Q: The target is a DUF1801 domain-containing protein from Thalassospira, possibly just one domain of it: MEVRGWIFELAATDPAIGKITETLKWGEPAWLTPSRSGTTIRADWKSKTAGQIAIYVNCQTDLIDRVRSHFEGILQCEGNRAIILPLDRPLPEGPVKTVLGWALTYHHDKRKR

The starting antibody Fv, numbered sequentially along each chain, is: VH: QVQLQETGGGLVQPGASMKLSCKASGFTPKYYVSYWVRQRPGQGLEWVAWILSKTGSTDYNDKVKGRATITRDTSSNTAYLQMSSLTSEDTAVYYCARKASYDLYWGQGTTVTVSS VL: DIVLTQTPLTLPVSPGQRATISCRASQSLYGGDFHLLQWYQQKPGQPPKLLVYWQTNRASGVPARFSGSGSGTDFTLTIHPVEPEDFATYFCQQIYRYSYTFGGGTKLEIK

Computed backbone of the complex, before any changes:
């Protein structure tokens, strides 16, 4: 799963992220940062039969607003917590990794400033 | 055609406050980042603050944190920067900018001079 | 905060030659070949003008002689061939982290 690979790659290259705890919630993966550097990321594979997957972030963050401000027309968002990734084409690695990195450092960046 | 226009610059005394405005015309995106960038005489560019259009979430350069406030009024298509406790280090041309996805627009700048 | 270090500070070049301006980030900007790194041109008395967004994409109306490249922590702006109107100061900027920092600038001068 490409999203999982990118999450662990980001954690290995950015010391601000630290370790990743991977778990399953209702059969779907979730990634946490025990250091509390970031906010929880979830993926929804149950939308796979509709030809898409969803990445969820905490709706209390500014992350989806930030994604829309920077990536409208490139990444599809739903509500204030979801990024929709169609499966009829390659996943856009750069934009997706960028957003994953934002989520994984969300609290670290807010505190450090 | 999109235009950003800053107002509110001028000569101020040390310790005073200022409020800069940036009015956008022809700008229609709903999701954008407004930000202020300053340039001291003979120096490079330095970000000051930014604000997200939808949530109003902000961040500030450490040099101005605690004495700067960025706000926006989406109904008037205007962003603001207030700063207090001004020193000579704050003398600069202040630019506003807006980024919406691929598009980035800059104002012409307004000069703030803090004289001792 | 991410520090962007530009080299050289001053780059003398003759029209028709190749100019290469370097921007090095203090930490990775993530995303493989995709990075939220931008390049600007600024002439005296004018606001900055966006040349390249997201590392490699030329902004609308920017001539093909401008190109951005690089990955990880090392990025370059290449101008080839240099034209008389290209003598100006160039800045890189990252907008990946919350602190939207700029490089210190590179002044392109006529040799």
């Amino acid at each position: 799963m490409e999203v999982r690979g990118w999450i662990f790659e980001l954690a290995a290259t950015d010391p601000a992220i630290g370790k990743i705890t991977e778990t399953l919630k209702w059969g779907e993966p979730a990634w946490l940062t025990p250091s509390r550097s970031g906010t929880t990321i979830r993926a929804d594979w149950k939308s796979k039969t509709a030809g898409q997957i969803a990445i969820y972030v905490n709706c209390q963050t500014d992350l989806i607003d930030r994604v829309r401000s920077h990536f409208e027309g490139i990444l599809q968002c739903e509500g204030n917590r979801a990024i929709i990734l169609p499966l009829d084409r390659p996943l856009p690695e750069g934009p997706v990794k960028t957003v994953l990195g934002w989520a994984l450092t969300y609290h670290h960046d807010k505190r450090k400033r | 055609q999109v235009q950003l226009q800053e107002t509110g610059g001028g000569l101020v005394q040390p310790g005073a406050s200022m409020k800069l405005s940036c009015k956008a015309s022809g700008f229609t995106p709903k999701y954008y980042v407004s930000y202020w960038v300053r340039q001291r005489p003979g120096q490079g560019l330095e970000w000051v603050a930014w604000i997200l259009s939808k949530t109003g979430s902000t961040d500030y350069n450490d040099k101005v944190k605690g004495r700067a406030t960025i706000t926006r009024d989406t109904s008037s298509n205007t962003a603001y920067l207030q700063m207090s406790s001004l020193t000579s280090e704050d003398t600069a041309v202040y630019y506003c900018a807006r980024k919406a996805s691929y598009d980035l627009y800059w104002g012409q700048g307004t000069t703030v001079t803090v004289s001792s | 905060d991410i520090v962007l270090t530009q080299t050289p500070l001053t780059l003398p070049v003759s029209p028709g030659q190749r100019a290469t301006i370097s921007c090095r980030a203090s930490q990775s900007l993530y995303g493989g070949d995709f990075h939220l790194l931008q390049w600007y041109q600024q002439k005296p008395g004018q606001p900055p003008k966006l040349l390249v967004y997201w590392q490699t994409n030329r902004a609308s109306g920017v001539p093909a002689r401008f190109s951005g490249s690089g990955s990880g922590t090392d990025f370059t702006l290449t101008i080839h061939p240099v034209e008389p109107e290209d003598f100006a100061t160039y800045f890189c900027q990252q907008i990946y982290r919350y602190s939207y920092t700029f490089g210190g600038g590179t002044k392109l001068e006529i040799k």

A: Every structure here is modelled, and each effect comes from a computed assessment of the interface rather than a measurement.

Q: The first step is VH Tyr31Arg in CDR-H1, where the tyrosine rests against target Arg68. What happens?

A: The predicted effect is negative, so Tyr31 stays. The arginine forms a salt bridge with target Asp65 but puts its positive charge beside Arg68. The pose shifts, and backbone hydrogen bonds from VH Tyr32 to target Ser69 and from VH Lys54 to Asp65 disappear. Repulsion and rearrangement probably outweigh the new contacts.

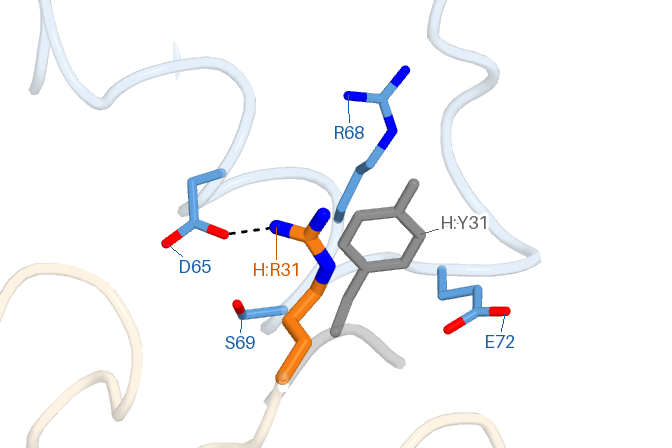
VH Tyr31Arg near target Asp65, Arg68, Ser69 and Glu72, with the old side chain gray, the new one orange and target residues blue. Dashes in these pictures mark polar contacts in a single prediction; the description keeps to bonds found in a majority of the models.

Q: In CDR-H3, VH Lys99 lies against target His70. What does Lys99Leu do?

A: Predicted affinity increases, and Leu99 enters the working design. The leucine only grazes target Ser69 and His70, while VL Ile95 loses its contact with His70 and VL Tyr98 its hydrogen bond to target Asp62. These contacts do not explain the gain. One possibility is that a partly buried lysine pays a price for shedding water with no acidic partner to compensate.

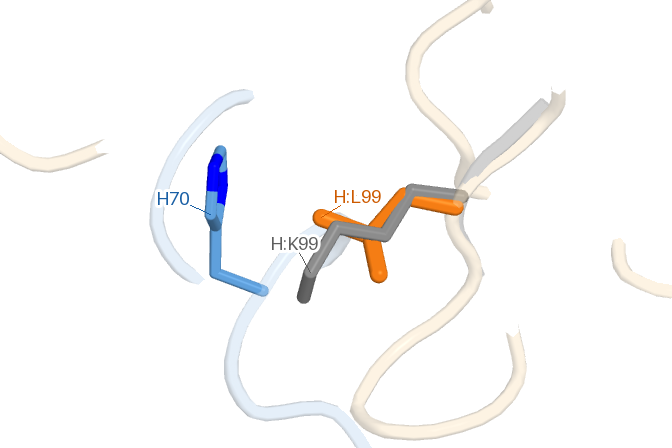
VH Lys99Leu beside target His70.

Q: VL Tyr100, in CDR-L3, hydrogen-bonds to that same histidine. How does Tyr100Trp fare?

A: Computed binding goes down sharply, and the replacement is dropped. The complex has no reliable modelled arrangement, so new contacts cannot be described. A plausible reading is that the larger double ring does not fit in the space beside His70.

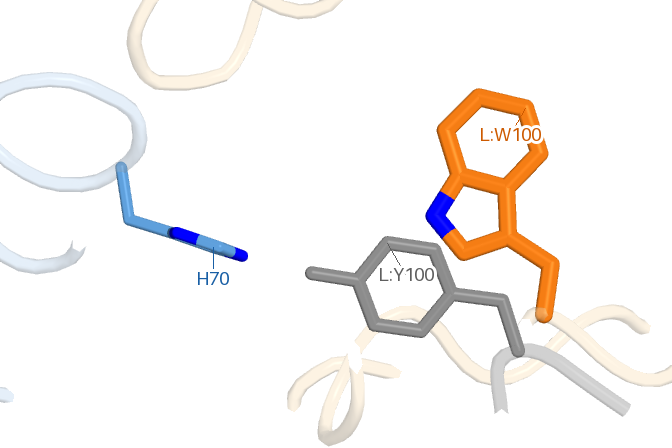
VL Tyr100Trp with target His70.

Q: VH Tyr32, in CDR-H1, makes a backbone hydrogen bond to target Ser69. What about Tyr32Asn?

A: Predicted affinity is about the same, and the working design keeps tyrosine. Asparagine preserves the bond, which needs only the main chain and so probably depends little on the ring. Elsewhere, VH Leu99 settles against target His70 and VL Tyr98 regains its bond to target Asp62, without a clear benefit.

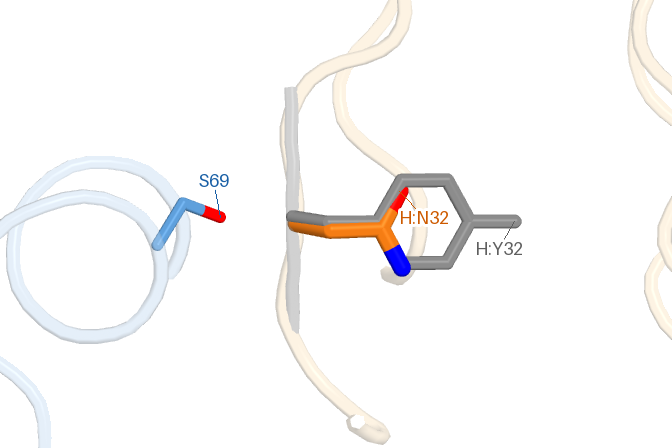
VH Tyr32Asn next to target Ser69.

Q: The next step is VH Ser53Lys in CDR-H2. The serine only brushes target Asp65 and Ser69.

A: This replacement is predicted to improve binding and is carried forward. The lysine has no lasting contact with the target. VL Tyr98 recovers its hydrogen bond to target Asp62, and VH Lys54 loses its backbone bond to Asp65. The cause is unclear from these contacts, though extra positive charge near the acidic Asp65, or an adjustment of the loop, might contribute.

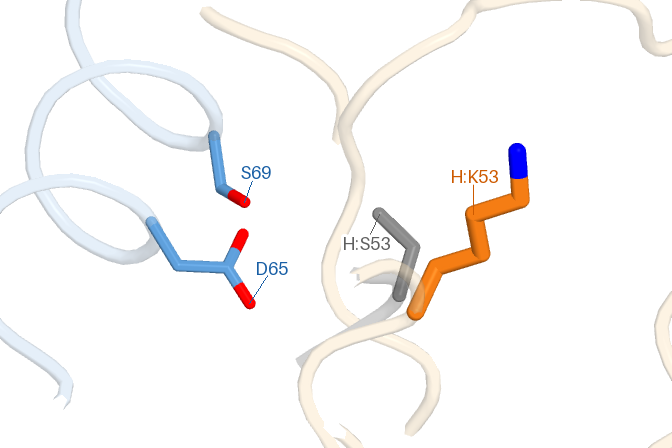
VH Ser53Lys near target Asp65 and Ser69.

Q: VL Tyr98, in CDR-L3, now hydrogen-bonds to target Asp62 and also touches Arg66, Asp109 and Lys110. What follows from Tyr98Arg?

A: Computed binding goes up, so Arg98 joins VH Leu99 and Lys53 in the working design. The arginine makes a salt bridge with Asp62 and stays against Asp109 and Lys110. There are possible costs: it sits near the positive Arg66 and Lys110, and VH Ser57 loses its hydrogen bond to Lys110. Pairing a full charge with Asp62 seems to more than make up for them.

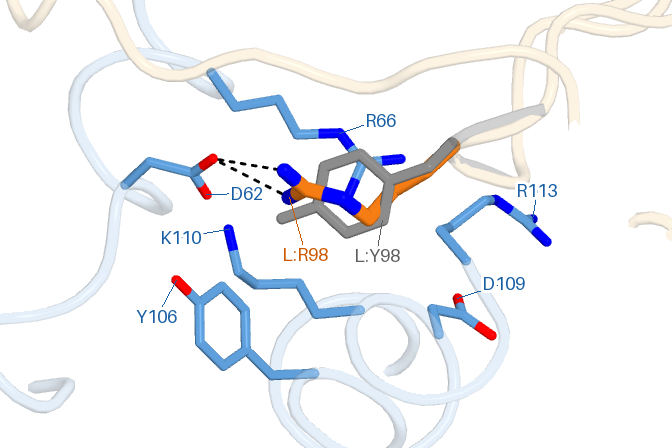
VL Tyr98Arg among target Asp62, Arg66, Tyr106, Asp109, Lys110 and Arg113.

Q: VH Leu52, in CDR-H2, lies on a target helix across Asp62, Asp65 and Arg66. What is the result of Leu52Phe?

A: The predicted effect is neutral, and leucine stays. Phenylalanine covers the same residues, suggesting that either nonpolar side chain can do the job. VL Arg98 gains a backbone hydrogen bond to target Asp109, while salt bridges from VL Arg97 to Asp109 and from VL Asp1 to target Arg113 are lost.

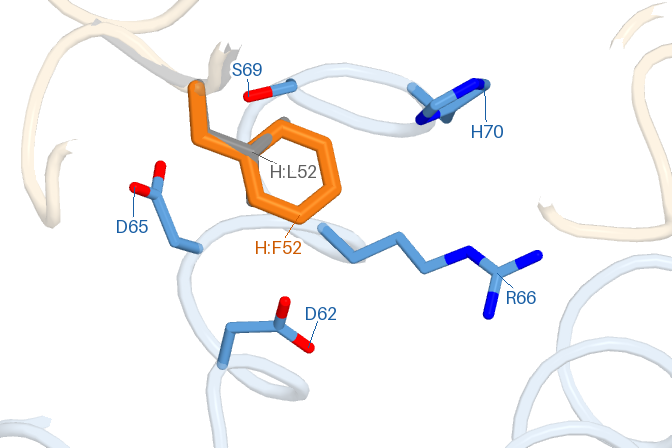
VH Leu52Phe against target Asp62, Asp65, Arg66, Ser69 and His70.

Q: In CDR-L1, VL Gly31 scarcely reaches target Gly94 and Lys97. How does Gly31Arg compare?

A: Computed binding holds roughly steady, so glycine is retained. The arginine reaches target Leu10, Lys97 and Thr98, but neighboring VL Tyr30 loses its contacts with Leu10 and Thr13, including its hydrogen bond to the Thr13 backbone. The long side chain appears to trade one set of contacts for another.

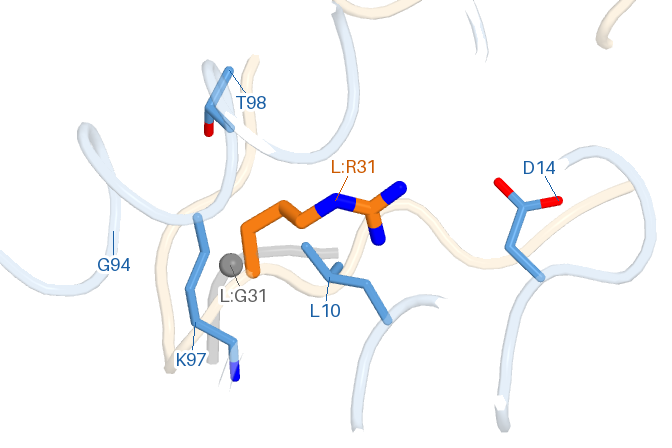
VL Gly31Arg near target Leu10, Asp14, Gly94, Lys97 and Thr98.

Q: VL Arg98 pairs with target Asp62 while sitting close to the positive Arg66 and Lys110. What does the charge reversal Arg98Glu do?

A: It is predicted to impair binding greatly, and Arg98 remains. Glutamate forms salt bridges with target Arg66, Lys110 and Arg113, but places a negative charge near Asp62. Farther away, VL Tyr30 loses contacts with target Leu10, Thr13 and Asp14. The order of arginine, then tyrosine, then glutamate suggests that complementing Asp62 matters more here than pairing with the surrounding basic residues.

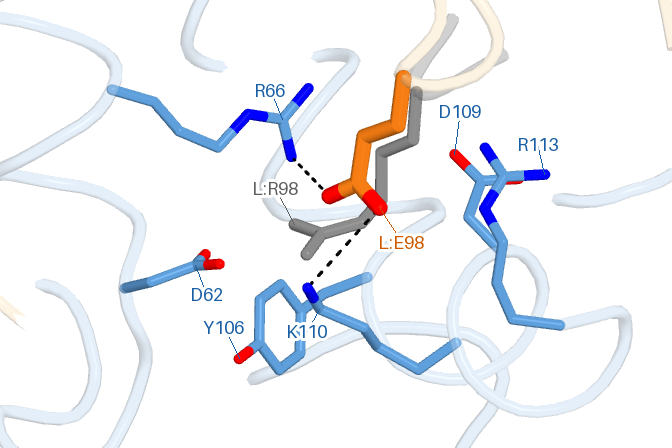
VL Arg98Glu among target Asp62, Arg66, Tyr106, Asp109, Lys110 and Arg113.

Q: Returning to VH Leu52, which covers target Asp62, Asp65 and Arg66, what happens with Leu52Asp?

A: Predicted affinity decreases steeply, so the working design keeps leucine. The short aspartate keeps only a faint contact with Asp65. VH Thr55 loses its hydrogen bonds to Asp65 and VH Ser57 its bond to Asp62, despite new bonds forming at target His70. Since leucine and phenylalanine both serve, the likely problem is losing nonpolar bulk while bringing an acid toward the target's aspartates.

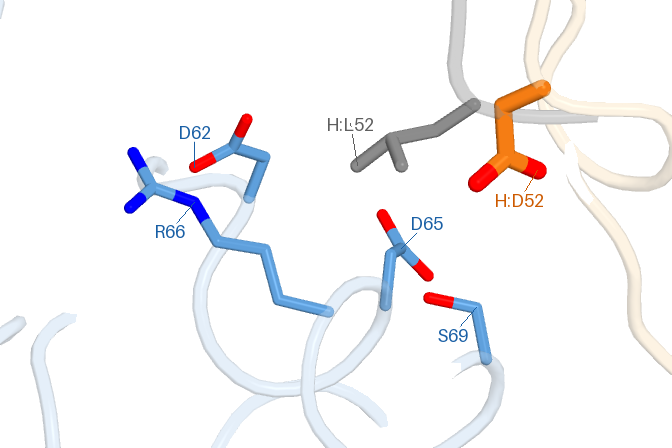
VH Leu52Asp near target Asp62, Asp65, Arg66 and Ser69.

Q: VL Tyr96, in CDR-L3, rests on target Thr98 and Trp102, and its backbone hydrogen-bonds to Arg66 and Trp102. What about Tyr96Trp?

A: There is little change in predicted affinity, and tyrosine stays. Tryptophan keeps those interactions and extends to target Gly101, while VL Tyr30 loses its hold on target Thr13. This stretch of helix seems to accommodate either aromatic ring, with no net reward for the larger one.

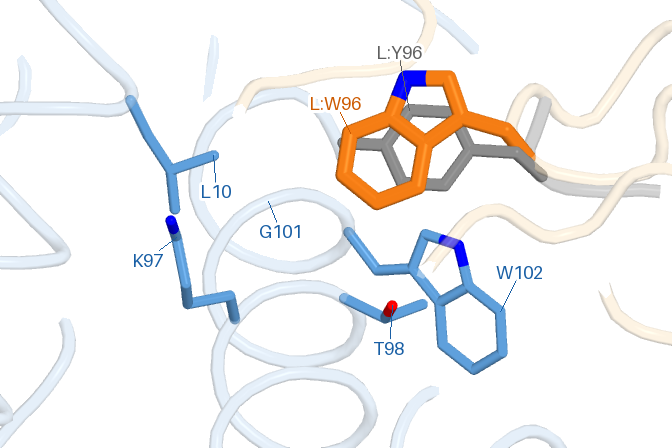
VL Tyr96Trp with target Leu10, Lys97, Thr98, Gly101 and Trp102.

Q: The next step revisits VL Tyr100, the hydrogen-bond partner of target His70, with Tyr100Asn.

A: The predicted effect is neutral, and the replacement is not adopted. Asparagine makes no persistent target contact, and the salt bridge from VL Asp1 to target Arg113 also goes. The bond to His70 therefore looks dispensable, which supports the idea that tryptophan's trouble is excess bulk.

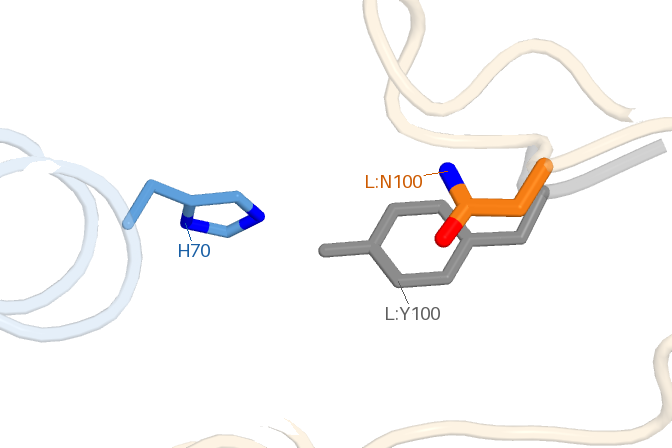
VL Tyr100Asn with target His70.

Q: VL Arg97, in CDR-L3, forms salt bridges with target Asp14 and Asp109 and a hydrogen bond to Thr105. How does Arg97Lys fare?

A: Computed binding is essentially unchanged, so arginine remains. Lysine keeps the salt bridge with Asp109 but gives up Asp14 and Thr105. A positive charge at Asp109 may be enough, although without an uncharged variant the need for that charge is untested.

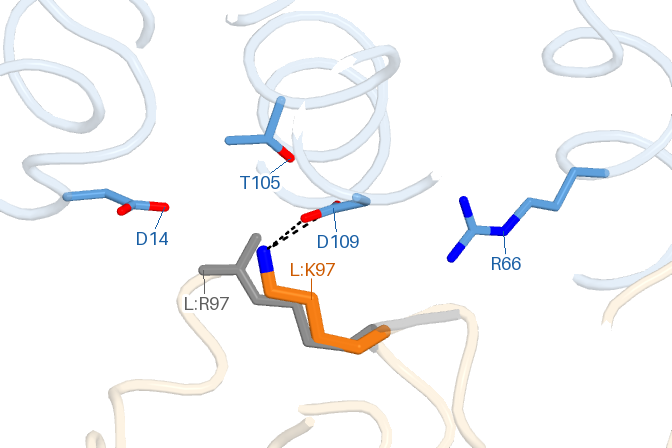
VL Arg97Lys near target Asp14, Arg66, Thr105 and Asp109.

Q: VH Ser57, in CDR-H2, touches target Asp62 and hydrogen-bonds to it. What does Ser57His do?

A: It is predicted neither to improve nor to impair binding, and serine stays. Histidine lies against Asp62 without the hydrogen bond. That bond may matter little while VL Arg98 also engages the aspartate.

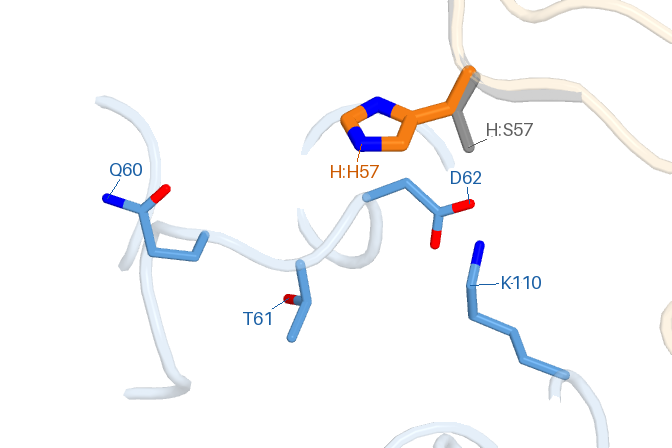
VH Ser57His near target Gln60, Thr61, Asp62 and Lys110.

Q: VL Tyr30, in CDR-L1, sits against target Leu10, Thr13 and Asp14, with a hydrogen bond to the Thr13 backbone. What follows from Tyr30Phe?

A: Predicted affinity stays about level, and tyrosine is kept. Phenylalanine touches the same residues but has no hydroxyl to make the bond. That bond probably contributes little, perhaps because water can readily stand in for it.

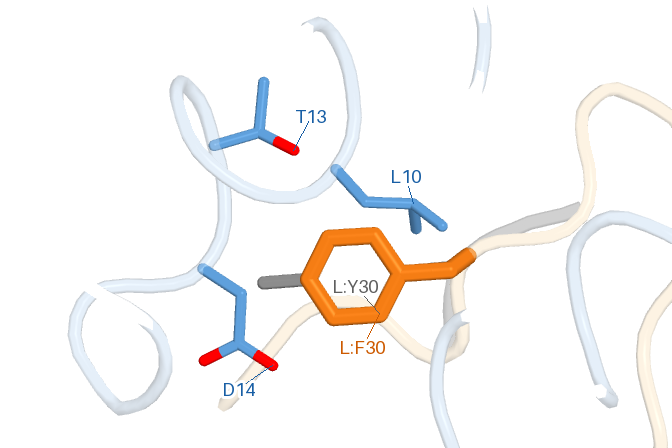
VL Tyr30Phe against target Leu10, Thr13 and Asp14.

Q: VH Tyr32Asn comes up again, now with VH Lys53 and VL Arg98 present. The tyrosine's backbone still bonds to target Ser69. What is the outcome?

A: Once more the predicted effect is neutral, and Tyr32 stays. Asparagine retains the backbone bond. The same result in both backgrounds strengthens the inference that the main chain is what matters here.

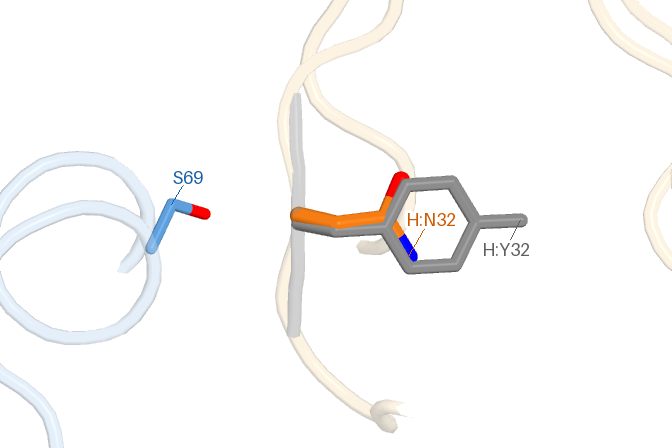
VH Tyr32Asn beside target Ser69.

Q: What about VL Tyr30Asn, which removes the ring lying against target Leu10, Thr13 and Asp14?

A: Computed binding barely moves, and the working design is unchanged. Asparagine touches only Leu10. Taken with the phenylalanine result, this suggests that neither the hydroxyl nor the ring is essential, and that losing Tyr30 contacts is unlikely to explain the large drop with VL Arg98Glu.

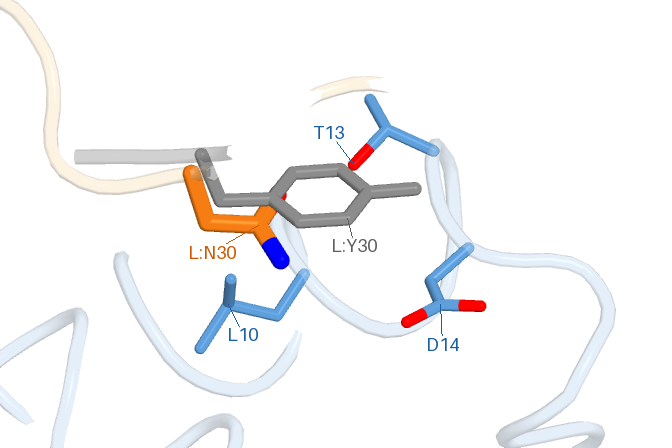
VL Tyr30Asn near target Leu10, Thr13 and Asp14.

Q: VH Tyr31 now touches target Glu72 as well as Arg68. How does Tyr31Gln compare?

A: Predicted affinity is much the same, so tyrosine remains. Glutamine keeps the Arg68 contact and loses Glu72, while VH Lys54 leaves target Asp65 and sits near Arg68. Tolerance of a neutral side chain suggests that arginine's earlier penalty comes from its charge or the shifted pose rather than the missing ring, though the backgrounds differ.

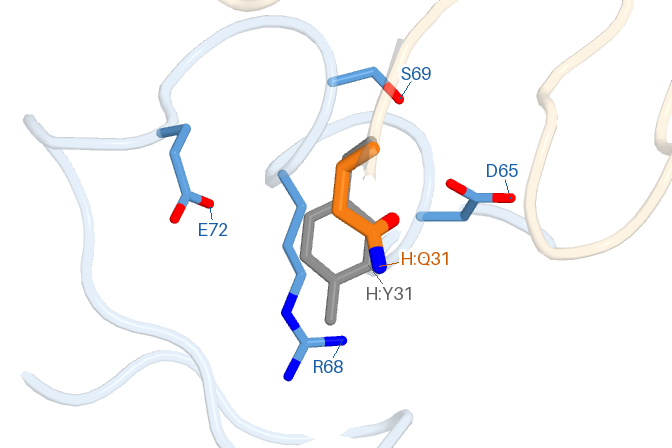
VH Tyr31Gln near target Asp65, Arg68, Ser69 and Glu72.

Q: Which design comes out best overall?

A: It is the one carrying VH Ser53Lys, VH Lys99Leu and VL Tyr98Arg. Its modelled interface is confident, and its predicted affinity is far above that of the start. Its sequence is: VH: QVQLQETGGGLVQPGASMKLSCKASGFTPKYYVSYWVRQRPGQGLEWVAWILKKTGSTDYNDKVKGRATITRDTSSNTAYLQMSSLTSEDTAVYYCARLASYDLYWGQGTTVTVSS VL: DIVLTQTPLTLPVSPGQRATISCRASQSLYGGDFHLLQWYQQKPGQPPKLLVYWQTNRASGVPARFSGSGSGTDFTLTIHPVEPEDFATYFCQQIYRRSYTFGGGTKLEIK

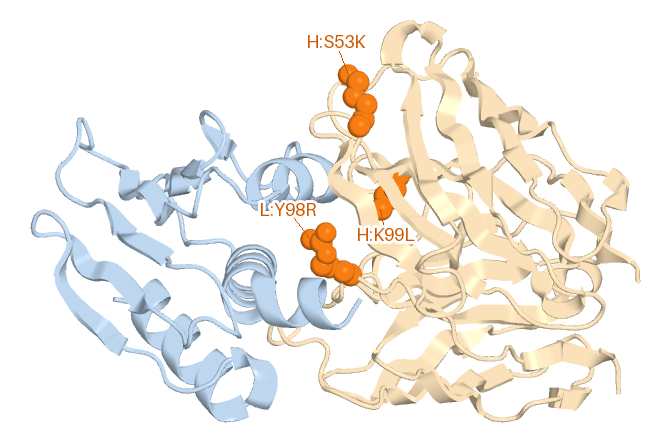
The whole final complex, with the target pale blue, the binder pale orange and the side chains that differ from the start as orange spheres.

Q: What does this target want from a binder?

A: The predictions favor careful complementarity around target Asp62, Asp65 and Arg66: arginine at VL 98 to pair with Asp62, and a sizeable nonpolar residue, leucine or phenylalanine, at VH 52. They also prefer leucine to lysine at VH 99 and lysine to serine at VH 53, for reasons that remain uncertain.

The modelled interface further rests on an aromatic ring at VL 96 against target Thr98 and Trp102, a positive side chain at VL 97 facing target Asp109, and backbone bonds from VH 32 and 101 to target Ser69. VH Thr55 bonds to target Asp65, and VL Phe34 and Leu36 cover target Phe71, but these residues are never varied. VL 30 and VH 32 and 57 tolerate the replacements tried.

The predictions disfavor an acid at VH 52 or VL 98, arginine at VH 31 beside target Arg68, and tryptophan at VL 100 beside target His70. Extra salt bridges give no assurance of better computed binding when the same side chain also approaches a like charge.